# Designing a minibinder for a Culex pipiens MD-2-related protein

The target is the MD-2-related lipid-recognition domain-containing protein from the Culex pipiens complex.

Target sequence: MDSKQATLYLLLATTFASVAAVQMMMDQFKECTSNGVLECNLRVRKINRTTAALYGNVTLLVDLGSNFVTGFNVFHSAKGNNQYNLYPMKIPALDTCTFSNSFWKDYYPYIVPYVPEIEKPGVCPIAAKLLHFNDLVLDGAMFPPYVPPGLWKMVWKGTENGTDKFFVIEVVFKVFPNGFFGKT

Starting binder sequence: MSEEIKKLKEIKAALEKQLAEEKKKHGGLEQAKLEFMAAQVESAMEGDIEDIDKLIEALEKILKELEEKKQ

The two are predicted to dock like this:
Amino acid sequence: MDSKQATLYLLLATTFASVAAVQMMMDQFKECTSNGVLECNLRVRKINRTTAALYGNVTLLVDLGSNFVTGFNVFHSAKGNNQYNLYPMKIPALDTCTFSNSFWKDYYPYIVPYVPEIEKPGVCPIAAKLLHFNDLVLDGAMFPPYVPPGLWKMVWKGTENGTDKFFVIEVVFKVFPNGFFGKT
Amino acid sequence: MSEEIKKLKEIKAALEKQLAEEKKKHGGLEQAKLEFMAAQVESAMEGDIEDIDKLIEALEKILKELEEKKQ
Repeated sequence: MDSKQATLYLLLATTFASVAAVQMMMDQFKECTSNGVLECNLRVRKINRTTAALYGNVTLLVDLGSNFVTGFNVFHSAKGNNQYNLYPMKIPALDTCTFSNSFWKDYYPYIVPYVPEIEKPGVCPIAAKLLHFNDLVLDGAMFPPYVPPGLWKMVWKGTENGTDKFFVIEVVFKVFPNGFFGKT
Repeated sequence: MSEEIKKLKEIKAALEKQLAEEKKKHGGLEQAKLEFMAAQVESAMEGDIEDIDKLIEALEKILKELEEKKQ
């Protein structure tokens, strides 16, 4: 067994452990609301019992530059109902360009295989364009190793300084009761 | 309860140390994961987590793995 085969075997084992540690899928696409920034035609479909994909398109109507500020809020429904509580994560609100040159670097590889028009990290302004979502499935490695079961709602909001332009995107994930978060 | 709170405080301190290091790297996925875990500790200290023992075990394992990567 040469070093490349040993490396591949280790990578497969690590990937398998990561998948076993987090079991979640998109449950529904709640909302895509915007005033002059984007138009969404996105839906969720089940691939299997534990995997769902986001498909459709998004038309970005304007360039997103440093005058847009983005933020995330995360909500948890432990009972899996409509009773959501704000999760107290401390992720700073960032203008589009700063986000593109920082956090986006780590997420881009997970998204671009499914959304080929998505802009590369560090390219700003993000040019107006049509984005195709080709059955986007989020990789478990993108998530913390331990996520409490229930429904999780992520709200991504962007606003333009000095105007009334905005977007709000809401996605709900279901996290299954499992207990296999990391190795014990 | 005092033992659980003591462990949570130790975990919080270790997470804050890791966060300070990750923030020097201009943000990213690892920073977001650490912020999520810090929120879990805060929720547990407020009594909002039912299975505190499992949370402590999971977080201690994650922190041990992070320390081993530095070496």

Every structure and outcome here reflects how a prediction model sees the interface, not a laboratory measurement.

## Round 1: A to W at position 39

Problem: What happens when tryptophan replaces this alanine in the starting binder's second helix?

Solution: The variant ranks worse. Binder A39 rests against target Y87, P88 and M89, whereas with W39 the binder cannot be placed reliably. The large ring probably lacks room, and the start remains the best design so far.

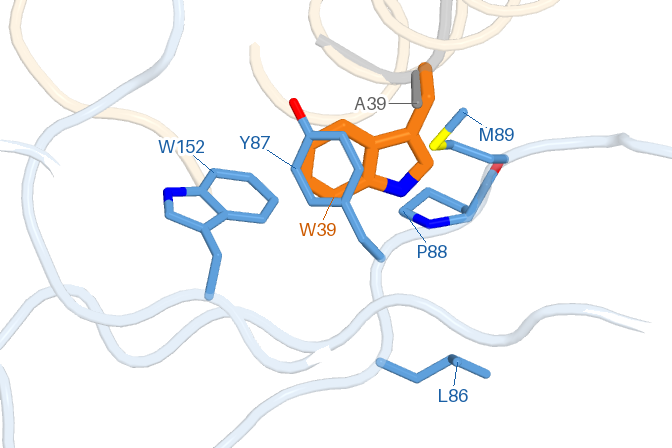
A to W at position 39, overlaid on the earlier pose, with the old side chain gray, the new one orange and target L86, Y87, P88, M89 and W152 blue. Each close-up shows one of several predicted models, with close polar atoms joined by dashes; a bond that most other predictions lack is treated as absent in the text.

## Round 2: S to K at position 43

Problem: How does lysine fare one turn farther along that helix?

Solution: It is predicted to boost binding greatly and carries forward. Binder S43 has no stable partner, but K43 lies against target Y87 and P88, suggesting that its longer chain bridges a gap to this loop. Binder F36 and Q40 also gain backbone hydrogen bonds with target Y87.

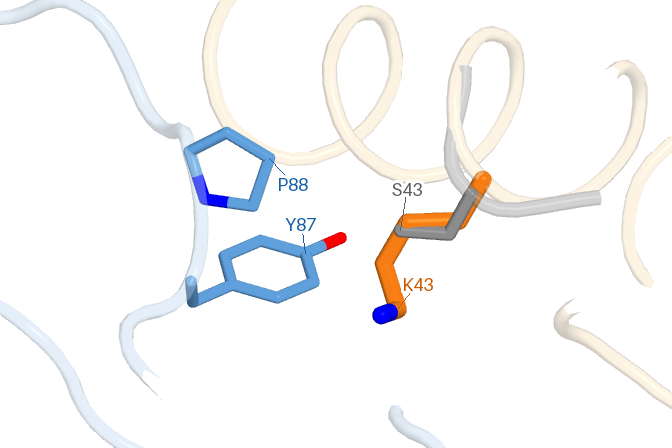
S to K at position 43, beside target Y87 and P88.

## Round 3: A to Y at position 39

Problem: With binder K43 in place, what does tyrosine do at position 39?

Solution: It ranks far worse than the best design so far and is dropped. Like alanine, it touches target Y87 and P88, but the binder shifts, separating its Q31 from target F103 and its E35 from target K90. The ring seems to fit only by displacing the helix.

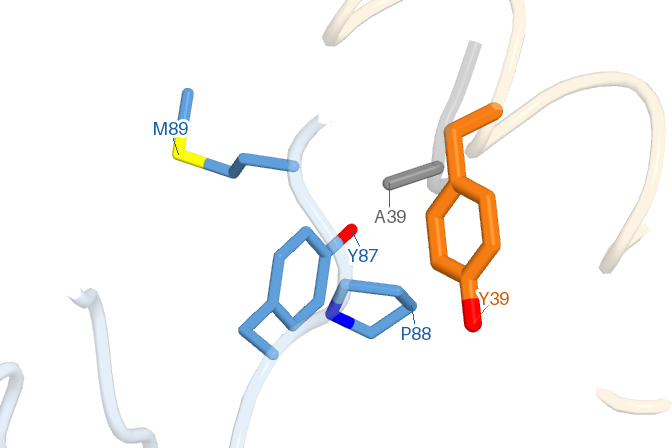
A to Y at position 39, beside target Y87, P88 and M89.

## Round 4: L to H at position 29, Q to Y at position 31, M to I at position 37

Problem: What comes of making these second-helix replacements together?

Solution: They are predicted to diminish binding sharply, and none is kept. Binder H29 retains leucine's partners and adds a hydrogen bond to target Y107. Binder Y31 trades target F103 for K90 and I91, while binder I37 loses target P145. Binder K33 also loses its hydrogen bond to target A141. New hydrogen bonds apparently need not repay a disturbance of existing contacts.

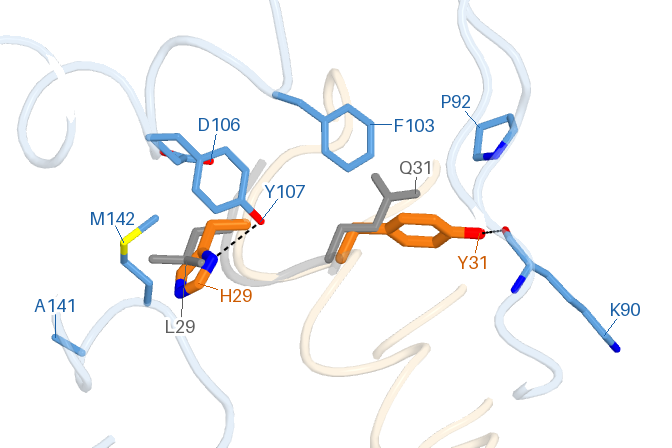
L to H at position 29 and Q to Y at position 31, near target K90, F103, D106 and Y107.

## Round 5: M to S at position 37, Q to I at position 40

Problem: How does the second helix respond to a smaller residue at 37 and a nonpolar one at 40?

Solution: The pair ranks better, and both replacements stay. Binder S37 only grazes target P144 and P145. Binder I40 keeps glutamine's contacts with target Y87 and P148, without the backbone hydrogen bond, and binder I49 now reaches P148 too. Isoleucine may suit those rings better, though neither replacement is tested alone.

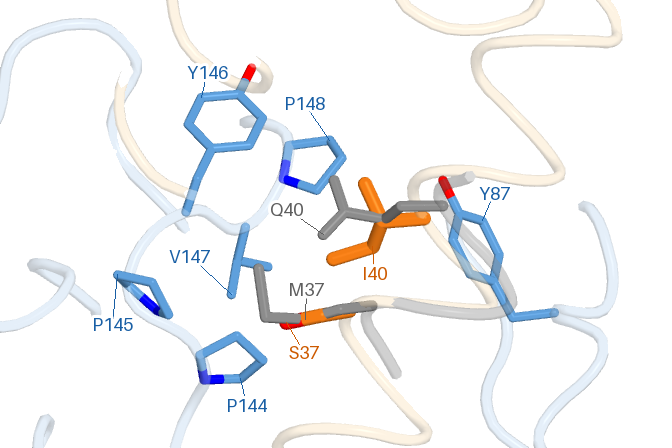
Q to I at position 40 and M to S at position 37, near target Y87, P144, P145 and P148.

## Round 6: F to Y at position 36, A to L at position 39, D to T at position 51

Problem: What if two second-helix residues grow while a binder loop loses a charge?

Solution: The design ranks far worse and is set aside. No dependable pose emerges. Binder F36 normally meets target M89, P144 and W152, where a hydroxyl could be costly to bury, and binder L39 might crowd target P88. The individual effects cannot be separated.

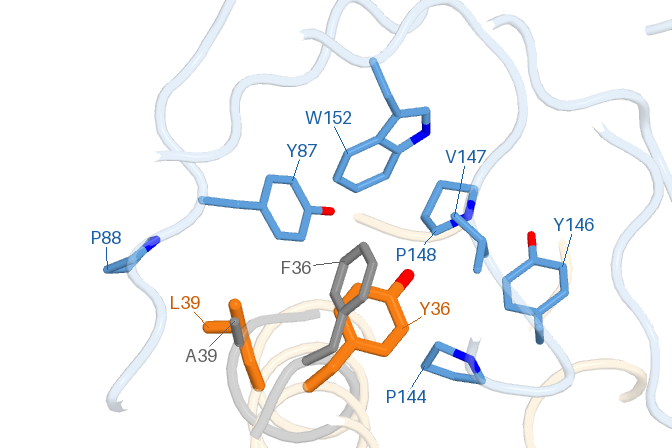
F to Y at position 36 and A to L at position 39, near target Y87, P88, P144 and W152.

## Round 7: G to L at position 28, A to F at position 32

Problem: What does nonpolar bulk do in the second helix and the loop before it?

Solution: This pair is predicted to diminish binding greatly and is discarded. The original residues only brush the target. Binder L28 now meets target F103 and D106, and binder F32 reaches target F72, M89 and I91, though binder E35 loses I91. These mostly added contacts do not explain the decline.

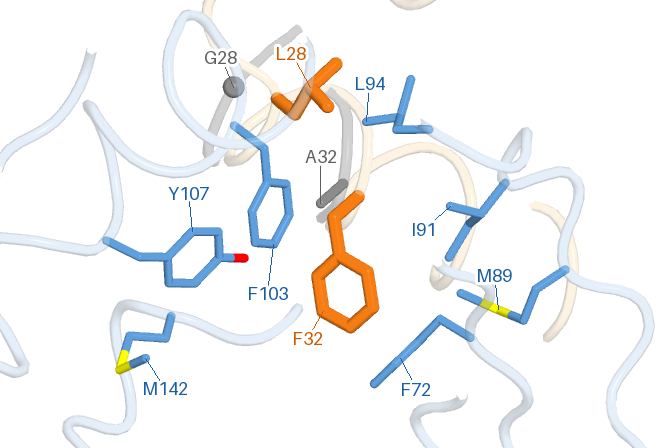
A to F at position 32 and G to L at position 28, near target F72, M89, I91 and F103.

## Round 8: E to Q at position 30, A to K at position 32, K to R at position 54

Problem: How do these replacements across the second and third helices fare?

Solution: They rank far worse, so none carries forward. Binder Q30 loses a faint contact with target D106, and binder R54 leaves target Y146 for N178 and F180. Binder K32 meets target F103, while binder E35 loses target K90 and I91. Placing a charge in the largely nonpolar surroundings of position 32 may contribute.

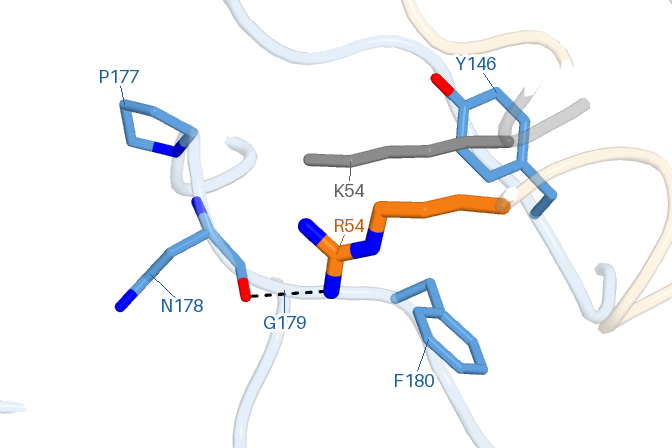
K to R at position 54, near target Y146, N178 and F180.

## Round 9: Q to V at position 31, K to V at position 33

Problem: What follows when two polar residues in the second helix become valine?

Solution: Binding is predicted to diminish, and the pair is dropped. Binder V31 still touches target F103, but binder V33 cannot make lysine's hydrogen bond to the backbone of target A141. That loss may matter, as may valine's weak preference for helices.

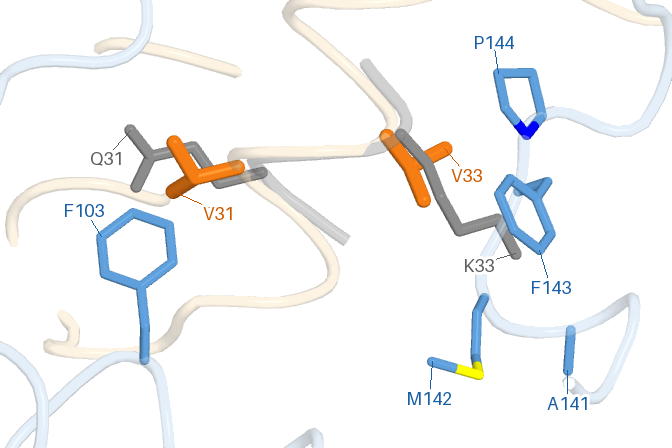
K to V at position 33 and Q to V at position 31, near target F103, A141, F143 and P144.

## Round 10: Q to D at position 31, A to F at position 32, K to E at position 43

Problem: How does a more acidic second helix with an added ring compare?

Solution: It ranks far worse and is not kept. Binder D31 stays on target F103, and binder F32 meets target M89, I91 and F143. Binder E43 remains against target Y87 and P88 but lacks lysine's hydrogen bond to the target L86 backbone. Glutamate cannot donate that bond, which is one plausible cost.

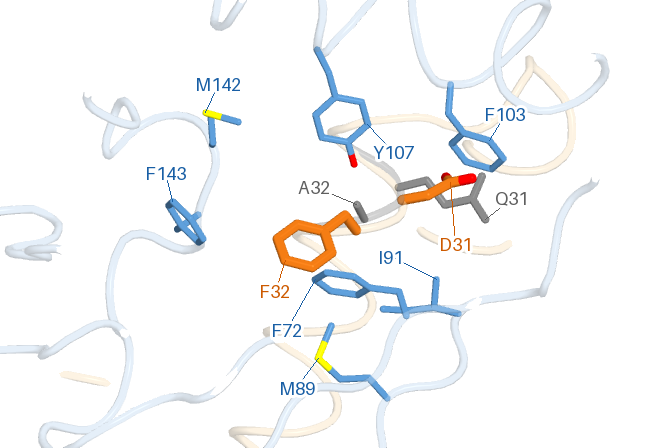
A to F at position 32 and Q to D at position 31, near target M89, I91, F103 and F143.

## Round 11: A to F at position 32

Problem: What does this phenylalanine do by itself?

Solution: Predicted binding is about unchanged, so alanine stays. Binder F32 replaces glancing contacts with firmer ones against target F72 and M89, without evident benefit. Its neutrality suggests that the declines in rounds 7 and 10 come from the accompanying replacements, alone or in combination with it.

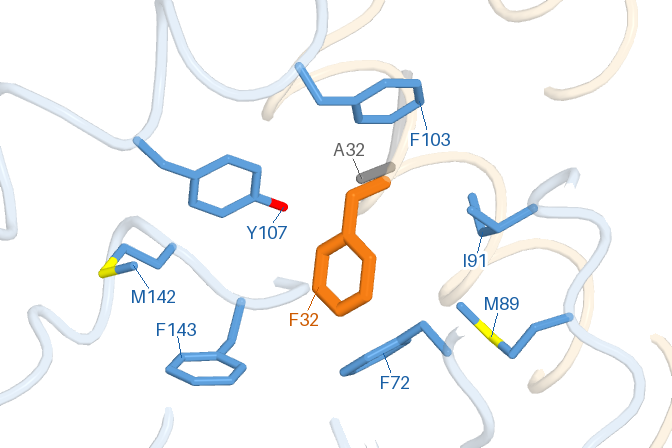
A to F at position 32, near target F72, M89 and I91.

## Round 12: A to W at position 39

Problem: How does tryptophan fare here now that the binder carries S37, I40 and K43?

Solution: It ranks far worse and is again discarded. Binder W39 touches target Y87 as well as P88, but the pose moves and binder E35 loses target K90 and I91. As with tyrosine, crowding is the likely cause.

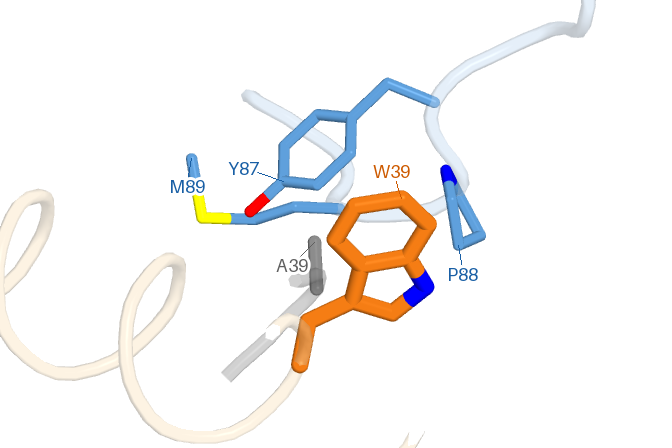
A to W at position 39, beside target Y87, P88 and M89.

## Round 13: G to L at position 28, K to Q at position 33, F to W at position 36

Problem: What if leucine in the loop accompanies glutamine and tryptophan in the second helix?

Solution: The set is predicted to diminish binding steeply and is left behind. No trustworthy placement is found, so explanations are tentative. Tryptophan may overfill the space binder F36 occupies among target M89, P144 and W152, but either other replacement could also contribute.

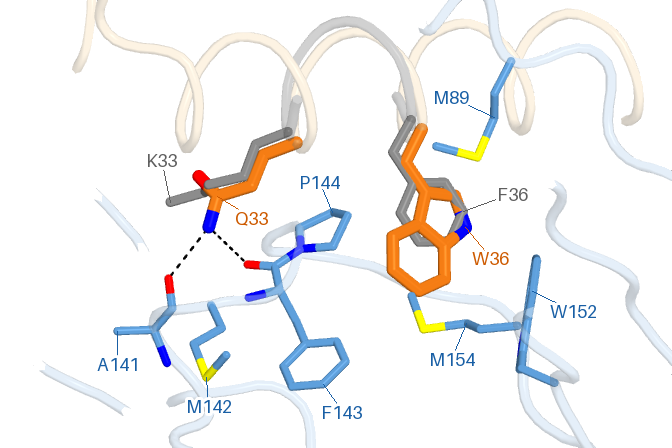
F to W at position 36 and K to Q at position 33, near target M89, A141, P144 and W152.

## Round 14: G to L at position 28, A to L at position 39, E to M at position 42

Problem: What is the effect of making the same loop and helix more hydrophobic?

Solution: The result ranks far worse, leaving the best design so far unchanged. Binder L28 reaches target S102, F103 and D106, binder L39 meets target Y87, P88 and M89, and binder M42 loses P88. The binder shifts, and its E35 and K54 lose their partners, possibly because of the added bulk.

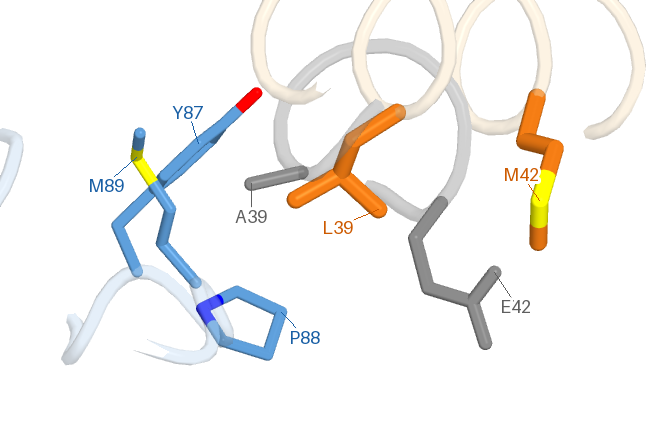
A to L at position 39 and E to M at position 42, beside target Y87, P88 and M89.

## Round 15: G to L at position 28, K to Q at position 33, I to Y at position 62

Problem: How do binder L28 and Q33 fare alongside a third-helix tyrosine?

Solution: Together they rank far worse and are dropped. Binder L28 touches target S102 and F103, binder Q33 hydrogen bonds to the target backbone at A141 and F143, and binder Y62 keeps target P145. The contacts offer no clear explanation. Every variant with L28 ranks far worse, hinting that the binder's loop needs glycine's flexibility or small size.

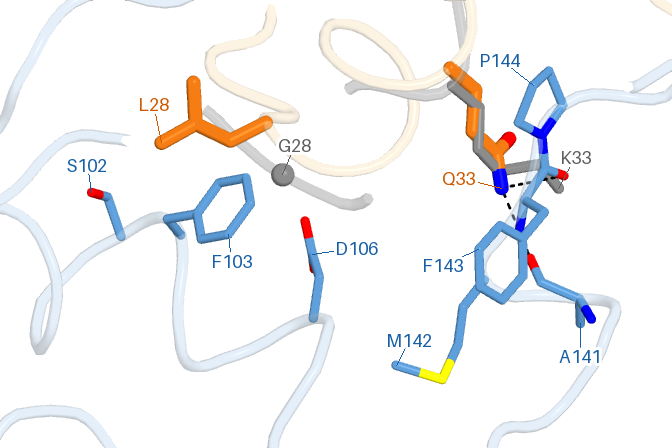
K to Q at position 33 and G to L at position 28, near target S102, F103, A141 and F143.

## Round 16: A to F at position 32, E to D at position 42, I to Y at position 62

Problem: What happens when rings in the second and third helices accompany a shorter acid?

Solution: The combination is predicted to boost binding and becomes the best design so far. Binder F32 settles against target F72 and M89, binder D42 releases target P88, and binder Y62 stays on target P145. Binder F36 and A39 regain target Y87. Since F32 alone is neutral, D42, Y62 or their interplay with it probably matters. Aromatic rings often stack well on proline, which could favor Y62.

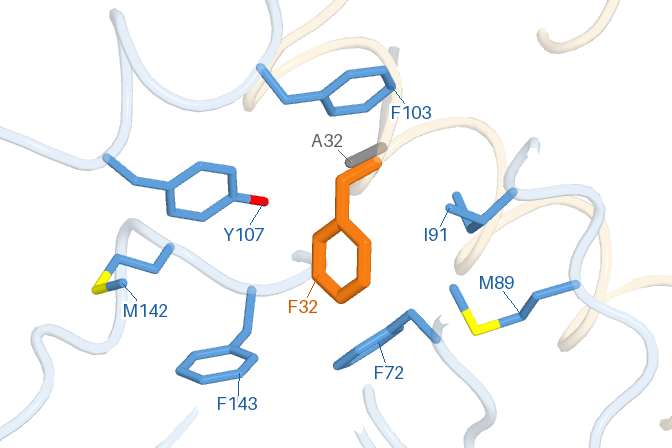
A to F at position 32, near target F72, M89, I91 and F103.

## Round 17: A to V at position 39

Problem: What does a modest increase in size do at this second-helix position?

Solution: The variant ranks about the same, and alanine is retained. Binder V39 touches the same target residues, Y87, P88 and M89. The site apparently tolerates a little extra bulk without rewarding it.

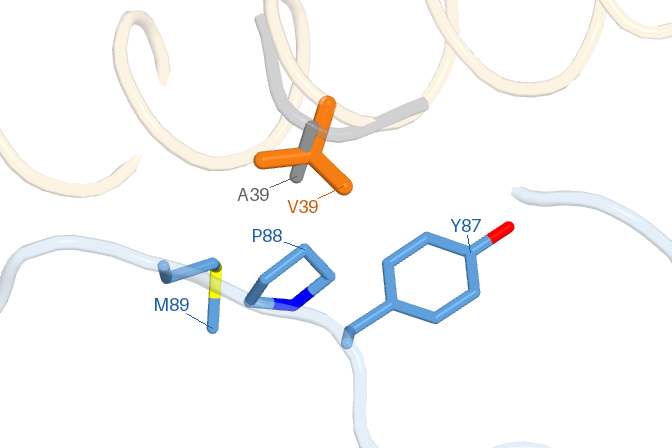
A to V at position 39, beside target Y87, P88 and M89.

## The overall best design

The round 16 design is the best of the series and ranks far better than the start. It carries the new residues F32, S37, I40, D42, K43 and Y62, and its interface is predicted with confidence.

Final binder sequence: MSEEIKKLKEIKAALEKQLAEEKKKHGGLEQFKLEFSAAIVDKAMEGDIEDIDKLIEALEKYLKELEEKKQ

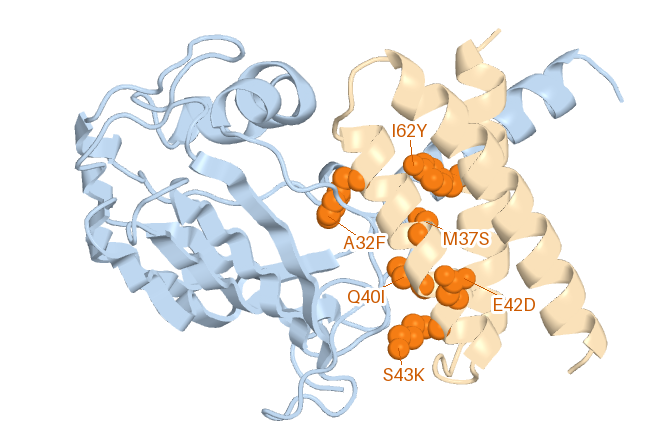
The whole final complex, with the target pale blue, the binder pale orange and side chains that differ from the start as orange spheres.

## What this target wants from a binder

The predictions favor a helix that presents a mostly nonpolar face. Binder L29 lies against target D106, Y107, Y110 and M142, binder F36 against target Y87, M89, P144 and W152, and binder I40 between target Y87 and the loop containing P148. Binder position 39 is best kept small, as alanine or valine, while position 32 accepts alanine or phenylalanine.

Around that face, the favored designs keep long polar side chains. Binder K43, the only replacement to improve the ranking by itself, reaches target Y87 and P88. Binder K33 hydrogen bonds to the target A141 backbone, and binder Q31 and E35 cover target F103, K90 and I91. The third helix adds support, with its K54 and L55 on target Y146 and its A58, L59 and Y62 on target P145.

The predictions most clearly disfavor large rings at binder position 39. Evidence from combined replacements also argues, less firmly, against leucine at 28 or 39, lysine at 32, glutamate at 43, and replacing K33 or F36. Additional contacts alone do not ensure a better rank, especially when they come with a shift of the whole binder.